# Designing a minibinder for Brucella suis ribosome-recycling factor

How do you grip a surface where oily and polar groups sit side by side? This site on ribosome-recycling factor from Brucella suis presents a tyrosine, a tryptophan and two methionines among amides, hydroxyls and an aspartate. Covering nonpolar groups is generally favorable, but polar groups that lose their water need new partners.

Target: MSDAFDINDLKRRMEGAVNALKHDLGGLRTGRASASLLEPITIEAYGSTMPINQVANISVPESRMLSVSVWDKSMVGAVERAIRDSGLGLNPITDGMTLRIPLPELNEQRRKELVKIAHQYAEQGRIAARHVRRDGMDQLKKLEKDSVISQDESRVLSEKVQKLTDDTIAEMDKIVAVKEGEIMQV

Starting binder, 70 residues: ESLEERLKREAKEEFLRLAKKHAGEKDPEKRHAKIFNEGFKIQLEYPTKEEQQLFSKHFIQFLSAYKESQ

Every structure and effect described here comes from computer prediction, not measurement.

On the starting binder's helix 2, F36 lies against target A45, Y46, M50 and M75. On helix 3, I60 meets target V55, W71 and D72, while K67 makes polar contacts with target Y46, D72 and S74. All edits are to the binder, and each trial starts from the best design so far.

## Trial 1

Q: How does I60V/Q61I alter the interaction with the target?

A: The predicted interaction is slightly diminished, so the starting design stays. Binder I60 touches target V55, W71 and D72, whereas the shorter valine reaches only W71. Its helix 3 neighbor, position 61, grazes target W71 before and after. Lost packing may explain the dip, though the edits are not separated.

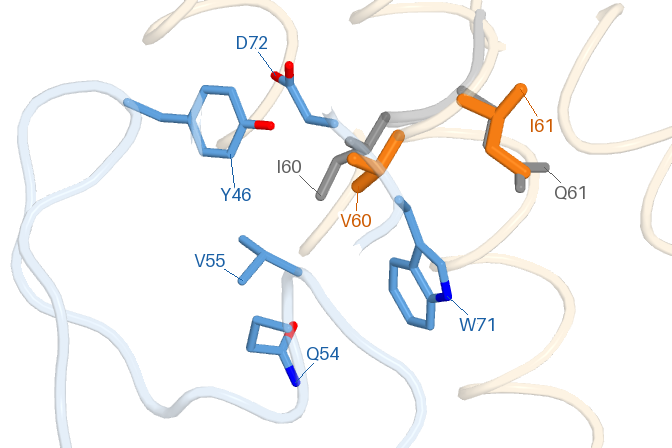
I60V/Q61I near target Y46, Q54, V55, W71 and D72, with old side chains gray, new ones orange and target residues blue. The close-ups each come from a single predicted structure, whose polar contacts are dashed; the text counts only contacts that most of the models share.

## Trial 2

Q: Does S56R/S64A show enhanced affinity over the best design so far?

A: No, predicted affinity is comparable, and neither edit is kept. On helix 3, arginine replaces serine's hydrogen bond to target Q54 with one to that residue's backbone, and leans on target Q54 and W71. Alanine at 64 still touches target D72. Contacts elsewhere come and go, perhaps cancelling out.

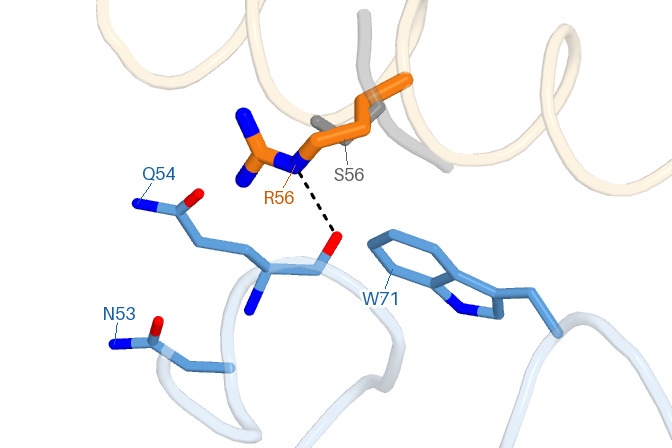
S56R with target N53, Q54 and W71.

## Trial 3

Q: If you tried F36V/Q61Y, what outcome for binding would you anticipate?

A: A large predicted decline, and the pair is dropped. The binder can no longer be placed reliably, so its new contacts are unknown. Valine is probably too small to cover target A45, Y46, M50 and M75 as phenylalanine does, but the tyrosine at binder position 61 may share the blame.

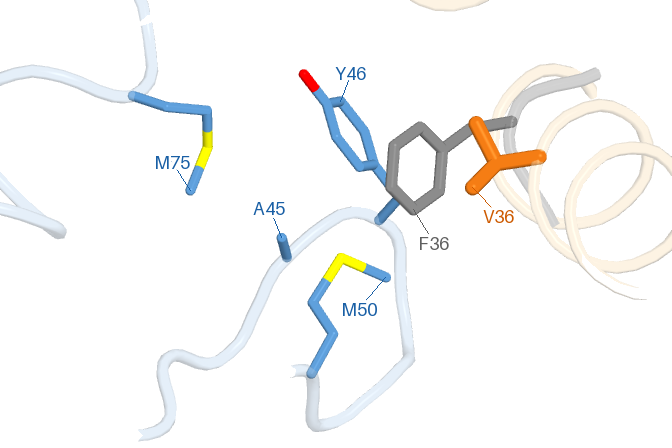
F36V with target A45, Y46, M50 and M75.

## Trial 4

Q: Does K57N/K67D render the binder less effective?

A: Yes, far less effective in the prediction, so both are discarded. On helix 3, K57 rests on target W71 and K67 forms a salt bridge with target D72. The variant's placement is uncertain, but putting a negative charge where the binder faces an aspartate plausibly turns attraction into repulsion.

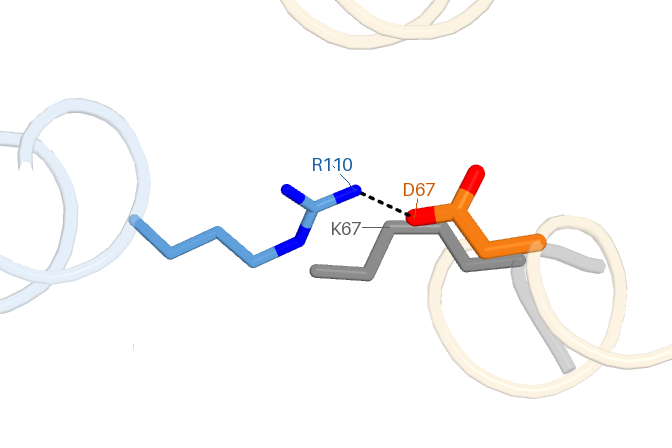
K67D with target R110, the old binder superimposed on the new pose.

## Trial 5

Q: Would L63F help or hurt the interaction?

A: It is predicted to help, and this becomes the best design so far. Leucine at this helix 3 position has no consistent partner, whereas phenylalanine lies against target Y46. The larger, flat side chain probably covers tyrosine surface that leucine cannot quite reach.

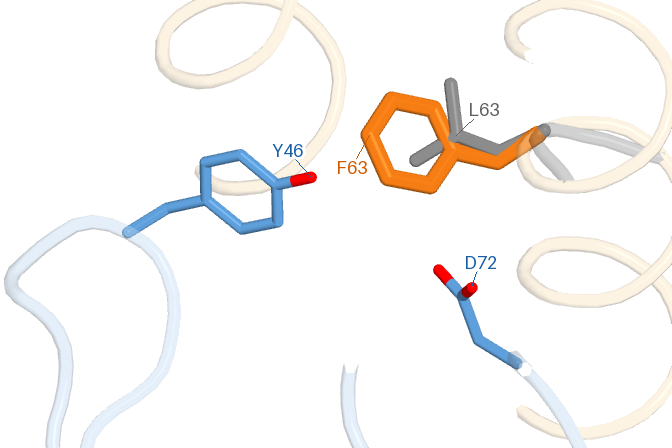
L63F with target Y46 and D72.

## Trial 6

Q: Would I60F/S64M be a stronger or a weaker candidate for binding?

A: Much weaker, by prediction, and it is set aside. Binder I60 and S64 sit a helical turn apart, both against target D72. With both enlarged, no dependable arrangement of the complex emerges. Crowding is a reasonable guess, and either edit could cause it.

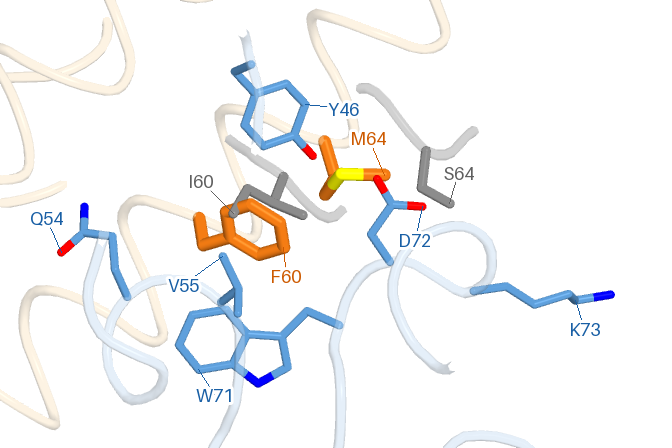
I60F/S64M with target Y46, Q54, V55, W71, D72 and K73.

## Trial 7

Q: How does K67N alter the interaction?

A: The modelled interaction is greatly diminished, so lysine stays. Binder K67 hydrogen-bonds to target Y46 and S74 and pairs with the charge of target D72. Short, neutral asparagine retains only the bond to Y46. Because this edit stands alone, it is good evidence that lysine's reach, charge or both matter.

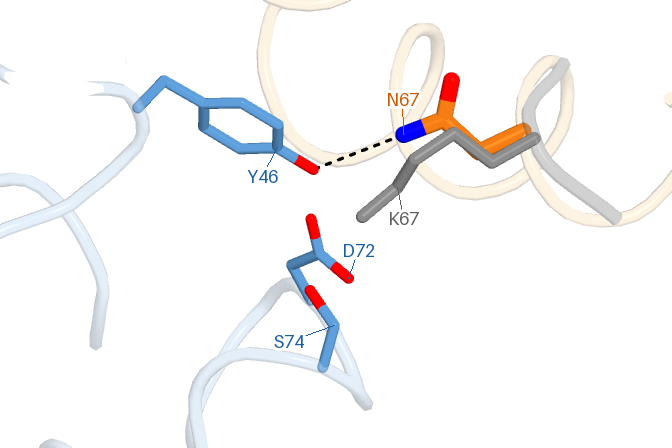
K67N with target Y46, D72 and S74.

## Trial 8

Q: Does F36M/K57W show enhanced affinity over the best design so far?

A: No, computed affinity is sharply diminished, and the pair is rejected. Methionine at 36 keeps target Y46 but loses A45, M50 and M75. Tryptophan at 57 meets target W71, as lysine does. The shrunken contact at 36 is the likelier cause, though extra bulk at 57 may contribute.

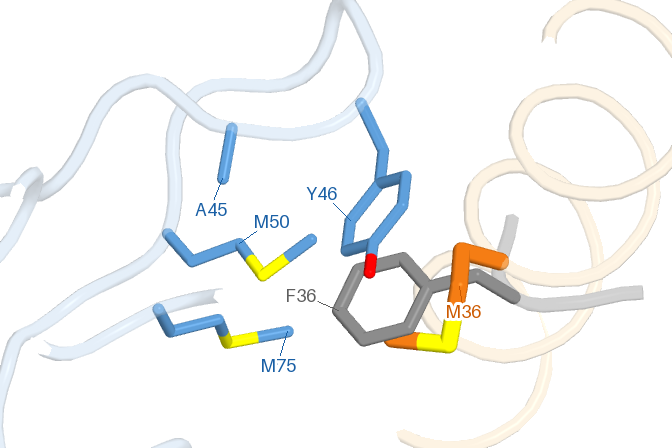
F36M with target A45, Y46, M50 and M75.

## Trial 9

Q: What would you anticipate for binding from P28A/F40R?

A: A predicted improvement, and both helix 2 edits are carried forward. Arginine preserves phenylalanine's contact with target M50 and adds a hydrogen bond to target Q54. Its hydrocarbon stem and polar tip seem suited to this mixed surface. Position 28 has no lasting target contact either way, but could act indirectly.

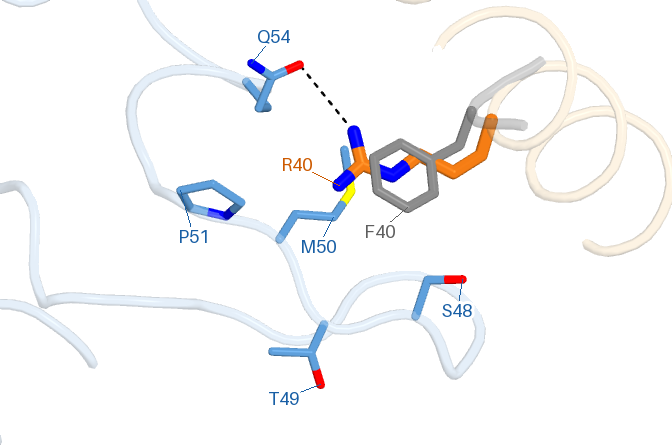
F40R with target S48, T49, M50, P51 and Q54.

## Trial 10

Q: Does Q43A/S64A render the binder less effective?

A: No, it is predicted to be slightly more effective, and both edits are kept. Position 43 on helix 2 gives up a hydrogen bond to target Q54. Position 64 loses the one it has by now with target D72, yet stays in contact. Meanwhile, binder Q53 and S56 settle against target W71, which may outweigh those losses.

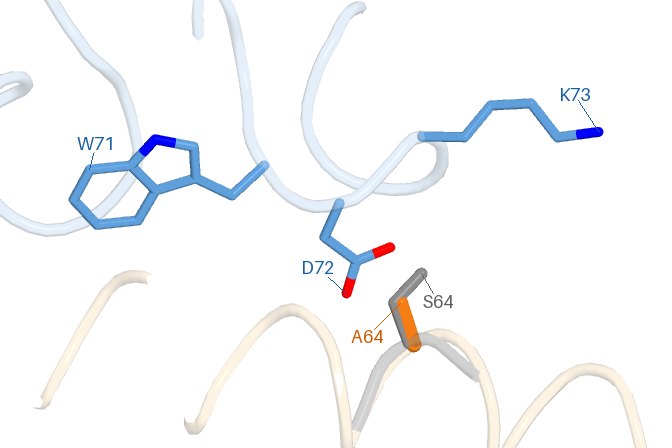
S64A with target W71, D72 and K73.

## Trial 11

Q: Would N37W/Q61W help or hurt?

A: It hurts predicted binding badly and is not adopted. On helix 2, N37 hydrogen-bonds to target S48 and the backbone of target Y46, whereas tryptophan merely brushes S48. Binder W61 does gain packing against target W71. Losing the asparagine's bonds may be the main cost, although neither edit is tested alone.

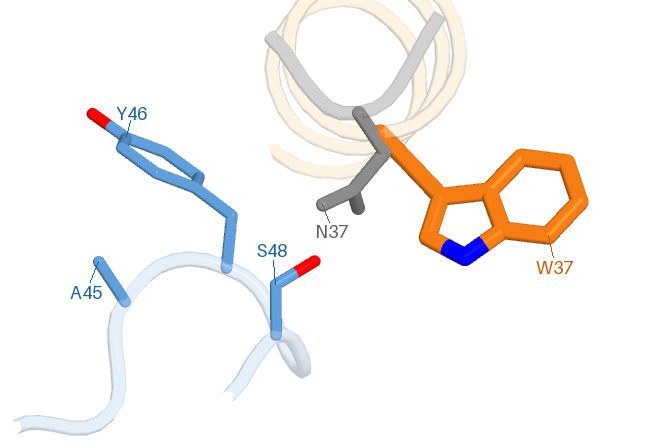
N37W with target A45, Y46 and S48.

## Trial 12

Q: Would Q52L/Q61M be a stronger or a weaker candidate?

A: Neither; it seems equivalent in the prediction, and the best design so far stands. Leucine at 52, on helix 3, adds a contact with target Q54, while methionine at 61 skims target W71 as glutamine does. A nonpolar contact with a polar residue may be worth little.

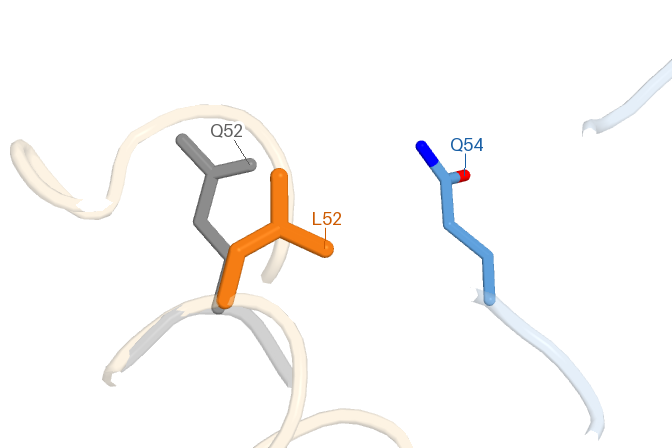
Q52L with target Q54.

## Trial 13

Q: How does E45K/Q61I alter the interaction?

A: It leaves the computed interaction essentially unaltered, and neither edit is retained. Binder position 45, on helix 2, does not engage the target with either charge, and position 61 remains at the fringe of target W71. Both edits appear too peripheral to matter.

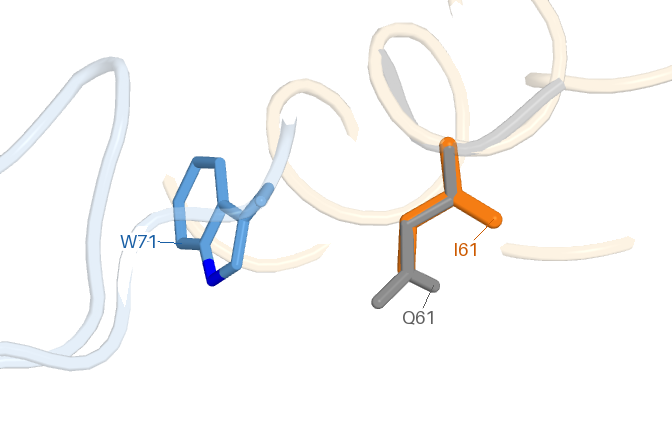
Q61I with target W71.

## Trial 14

Q: Does I60Y/K67Q show enhanced affinity over the best design so far?

A: No, predicted affinity falls steeply, so both are dropped. The complex is too uncertain for new contacts to be read. Glutamine cannot supply lysine's salt bridge to target D72, and trial 7 suggests that losing lysine could suffice. Tyrosine may also crowd the space beside target V55 and W71.

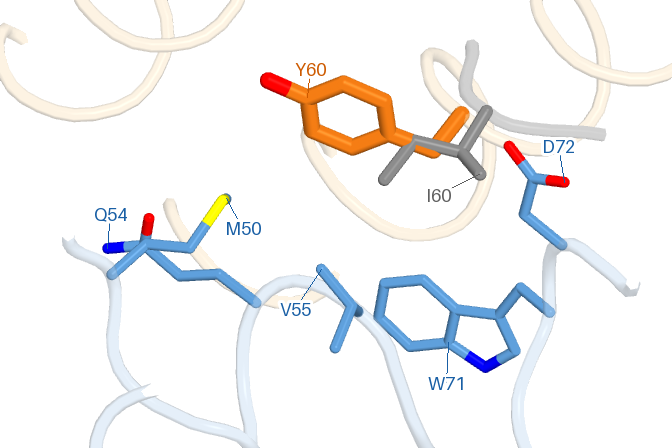
I60Y with target M50, Q54, V55, W71 and D72.

## Trial 15

Q: If you tried H32L, what outcome would you anticipate?

A: Essentially no change in predicted binding, so histidine remains. On helix 2, H32 rests against target Y46, which leucine only grazes. Binder Q53 also slips off target W71. Apparently neither contact carries much weight.

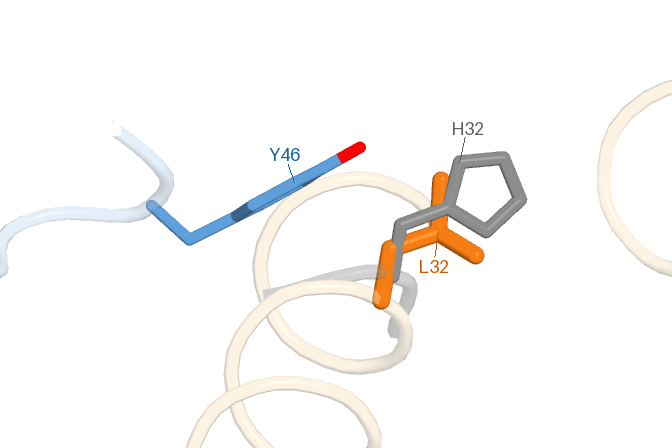
H32L with target Y46.

## Trial 16

Q: Does F63L render the binder less effective?

A: Yes, it is modelled as less effective, and phenylalanine stays. Leucine hardly reaches target Y46, and binder S56 and I60 lose touch with target W71 and D72, respectively. This reversal agrees with trial 5 and suggests that the ring also helps seat helix 3.

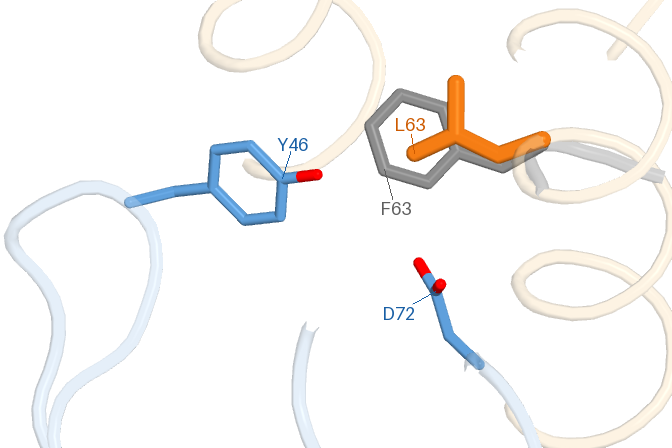
F63L with target Y46 and D72.

## Trial 17

Q: Would F36Y/K57R help or hurt?

A: It is predicted to hurt greatly, and the pair is discarded. Tyrosine keeps target Y46, M50 and M75 and adds A45, while arginine still lies on target W71. Binder S56 parts from target W71, and binder I60 from target D72, but these modest shifts do not explain so large a loss.

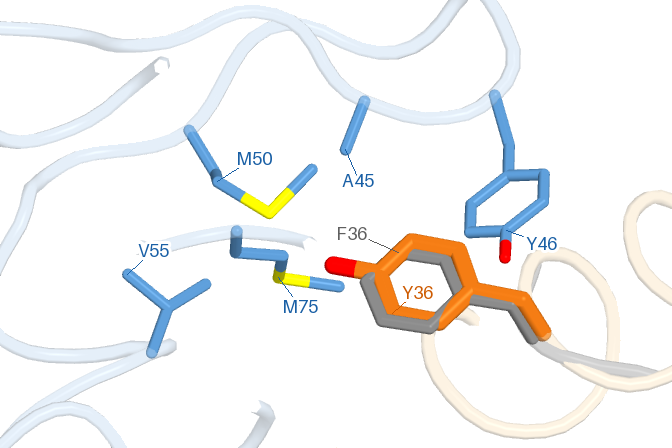
F36Y with target A45, Y46, M50, V55 and M75.

## Trial 18

Q: Would A33K be a stronger or a weaker candidate?

A: Neither; expected binding is about the same, and alanine stays. Both side chains touch target Y46 from helix 2, although with lysine, binder I60 loses contact with target D72. There seems to be room for a longer side chain, but no reward.

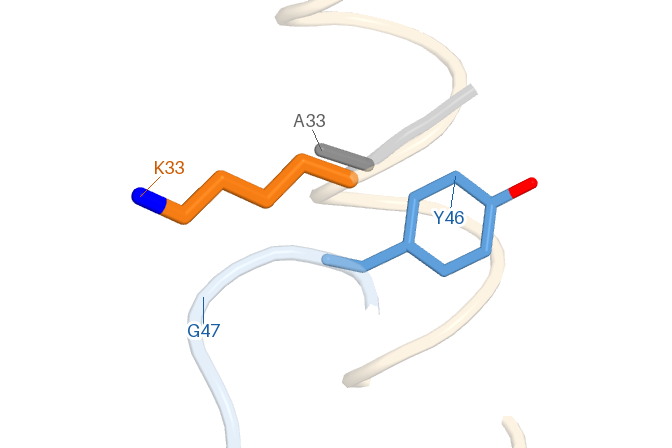
A33K with target Y46 and G47.

## Trial 19

Q: How does Q52F/S56H alter the interaction?

A: The predicted interaction is greatly diminished, and neither edit is kept. Phenylalanine gains contact with target Q54, and histidine bonds to that residue's backbone while staying against target W71. However, binder Q53 loses target W71 and binder I60 loses target V55. The two rings may together nudge helix 3 out of position.

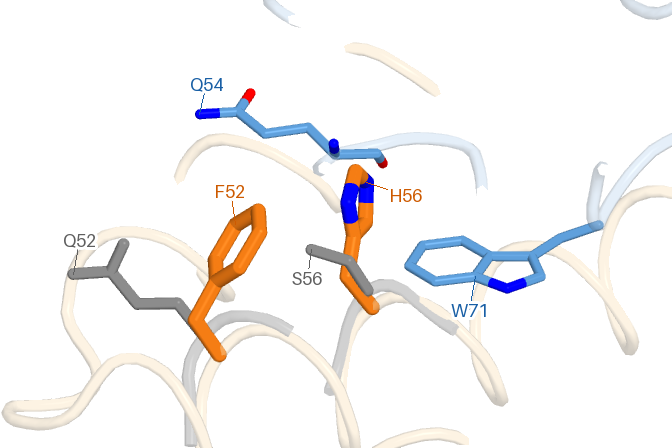
Q52F/S56H with target Q54 and W71.

## What this target wants from a binder

The overall best design comes from trial 10 and carries P28A/F40R/Q43A/L63F/S64A. It is predicted to bind far better than the start, and its interface is modelled with confidence.

Final binder: ESLEERLKREAKEEFLRLAKKHAGEKDAEKRHAKIFNEGRKIALEYPTKEEQQLFSKHFIQFFAAYKESQ

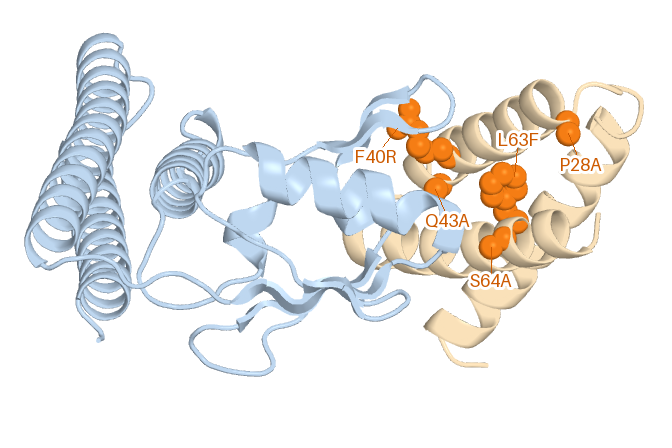
The whole final complex, with the target pale blue, the binder pale orange and side chains that differ from the start as orange spheres.

The predictions most clearly favor two binder residues tested by single edits: lysine at 67, bridging target Y46, D72 and S74, and phenylalanine at 63, against target Y46.

Paired edits give more tentative support to phenylalanine at 36 over target Y46, M50 and M75, isoleucine at 60 against target V55, W71 and D72, and asparagine at 37 for its hydrogen bonds. They also favor arginine at 40 beside target M50 and small residues at 56 and 64. Lysine at 57, on target W71, is the cautious choice, since every pair that replaces it fares much worse.

The predictions argue against removing the binder's positive charge at 67, replacing F36 even with tyrosine, placing rings at 37 or 60, or adding them at 52 and 56 together. The edits tried at binder positions 32, 33 and 45 make little difference. Added contacts do not reliably improve predicted binding, so judge each by whether the central packing and polar partnerships survive it.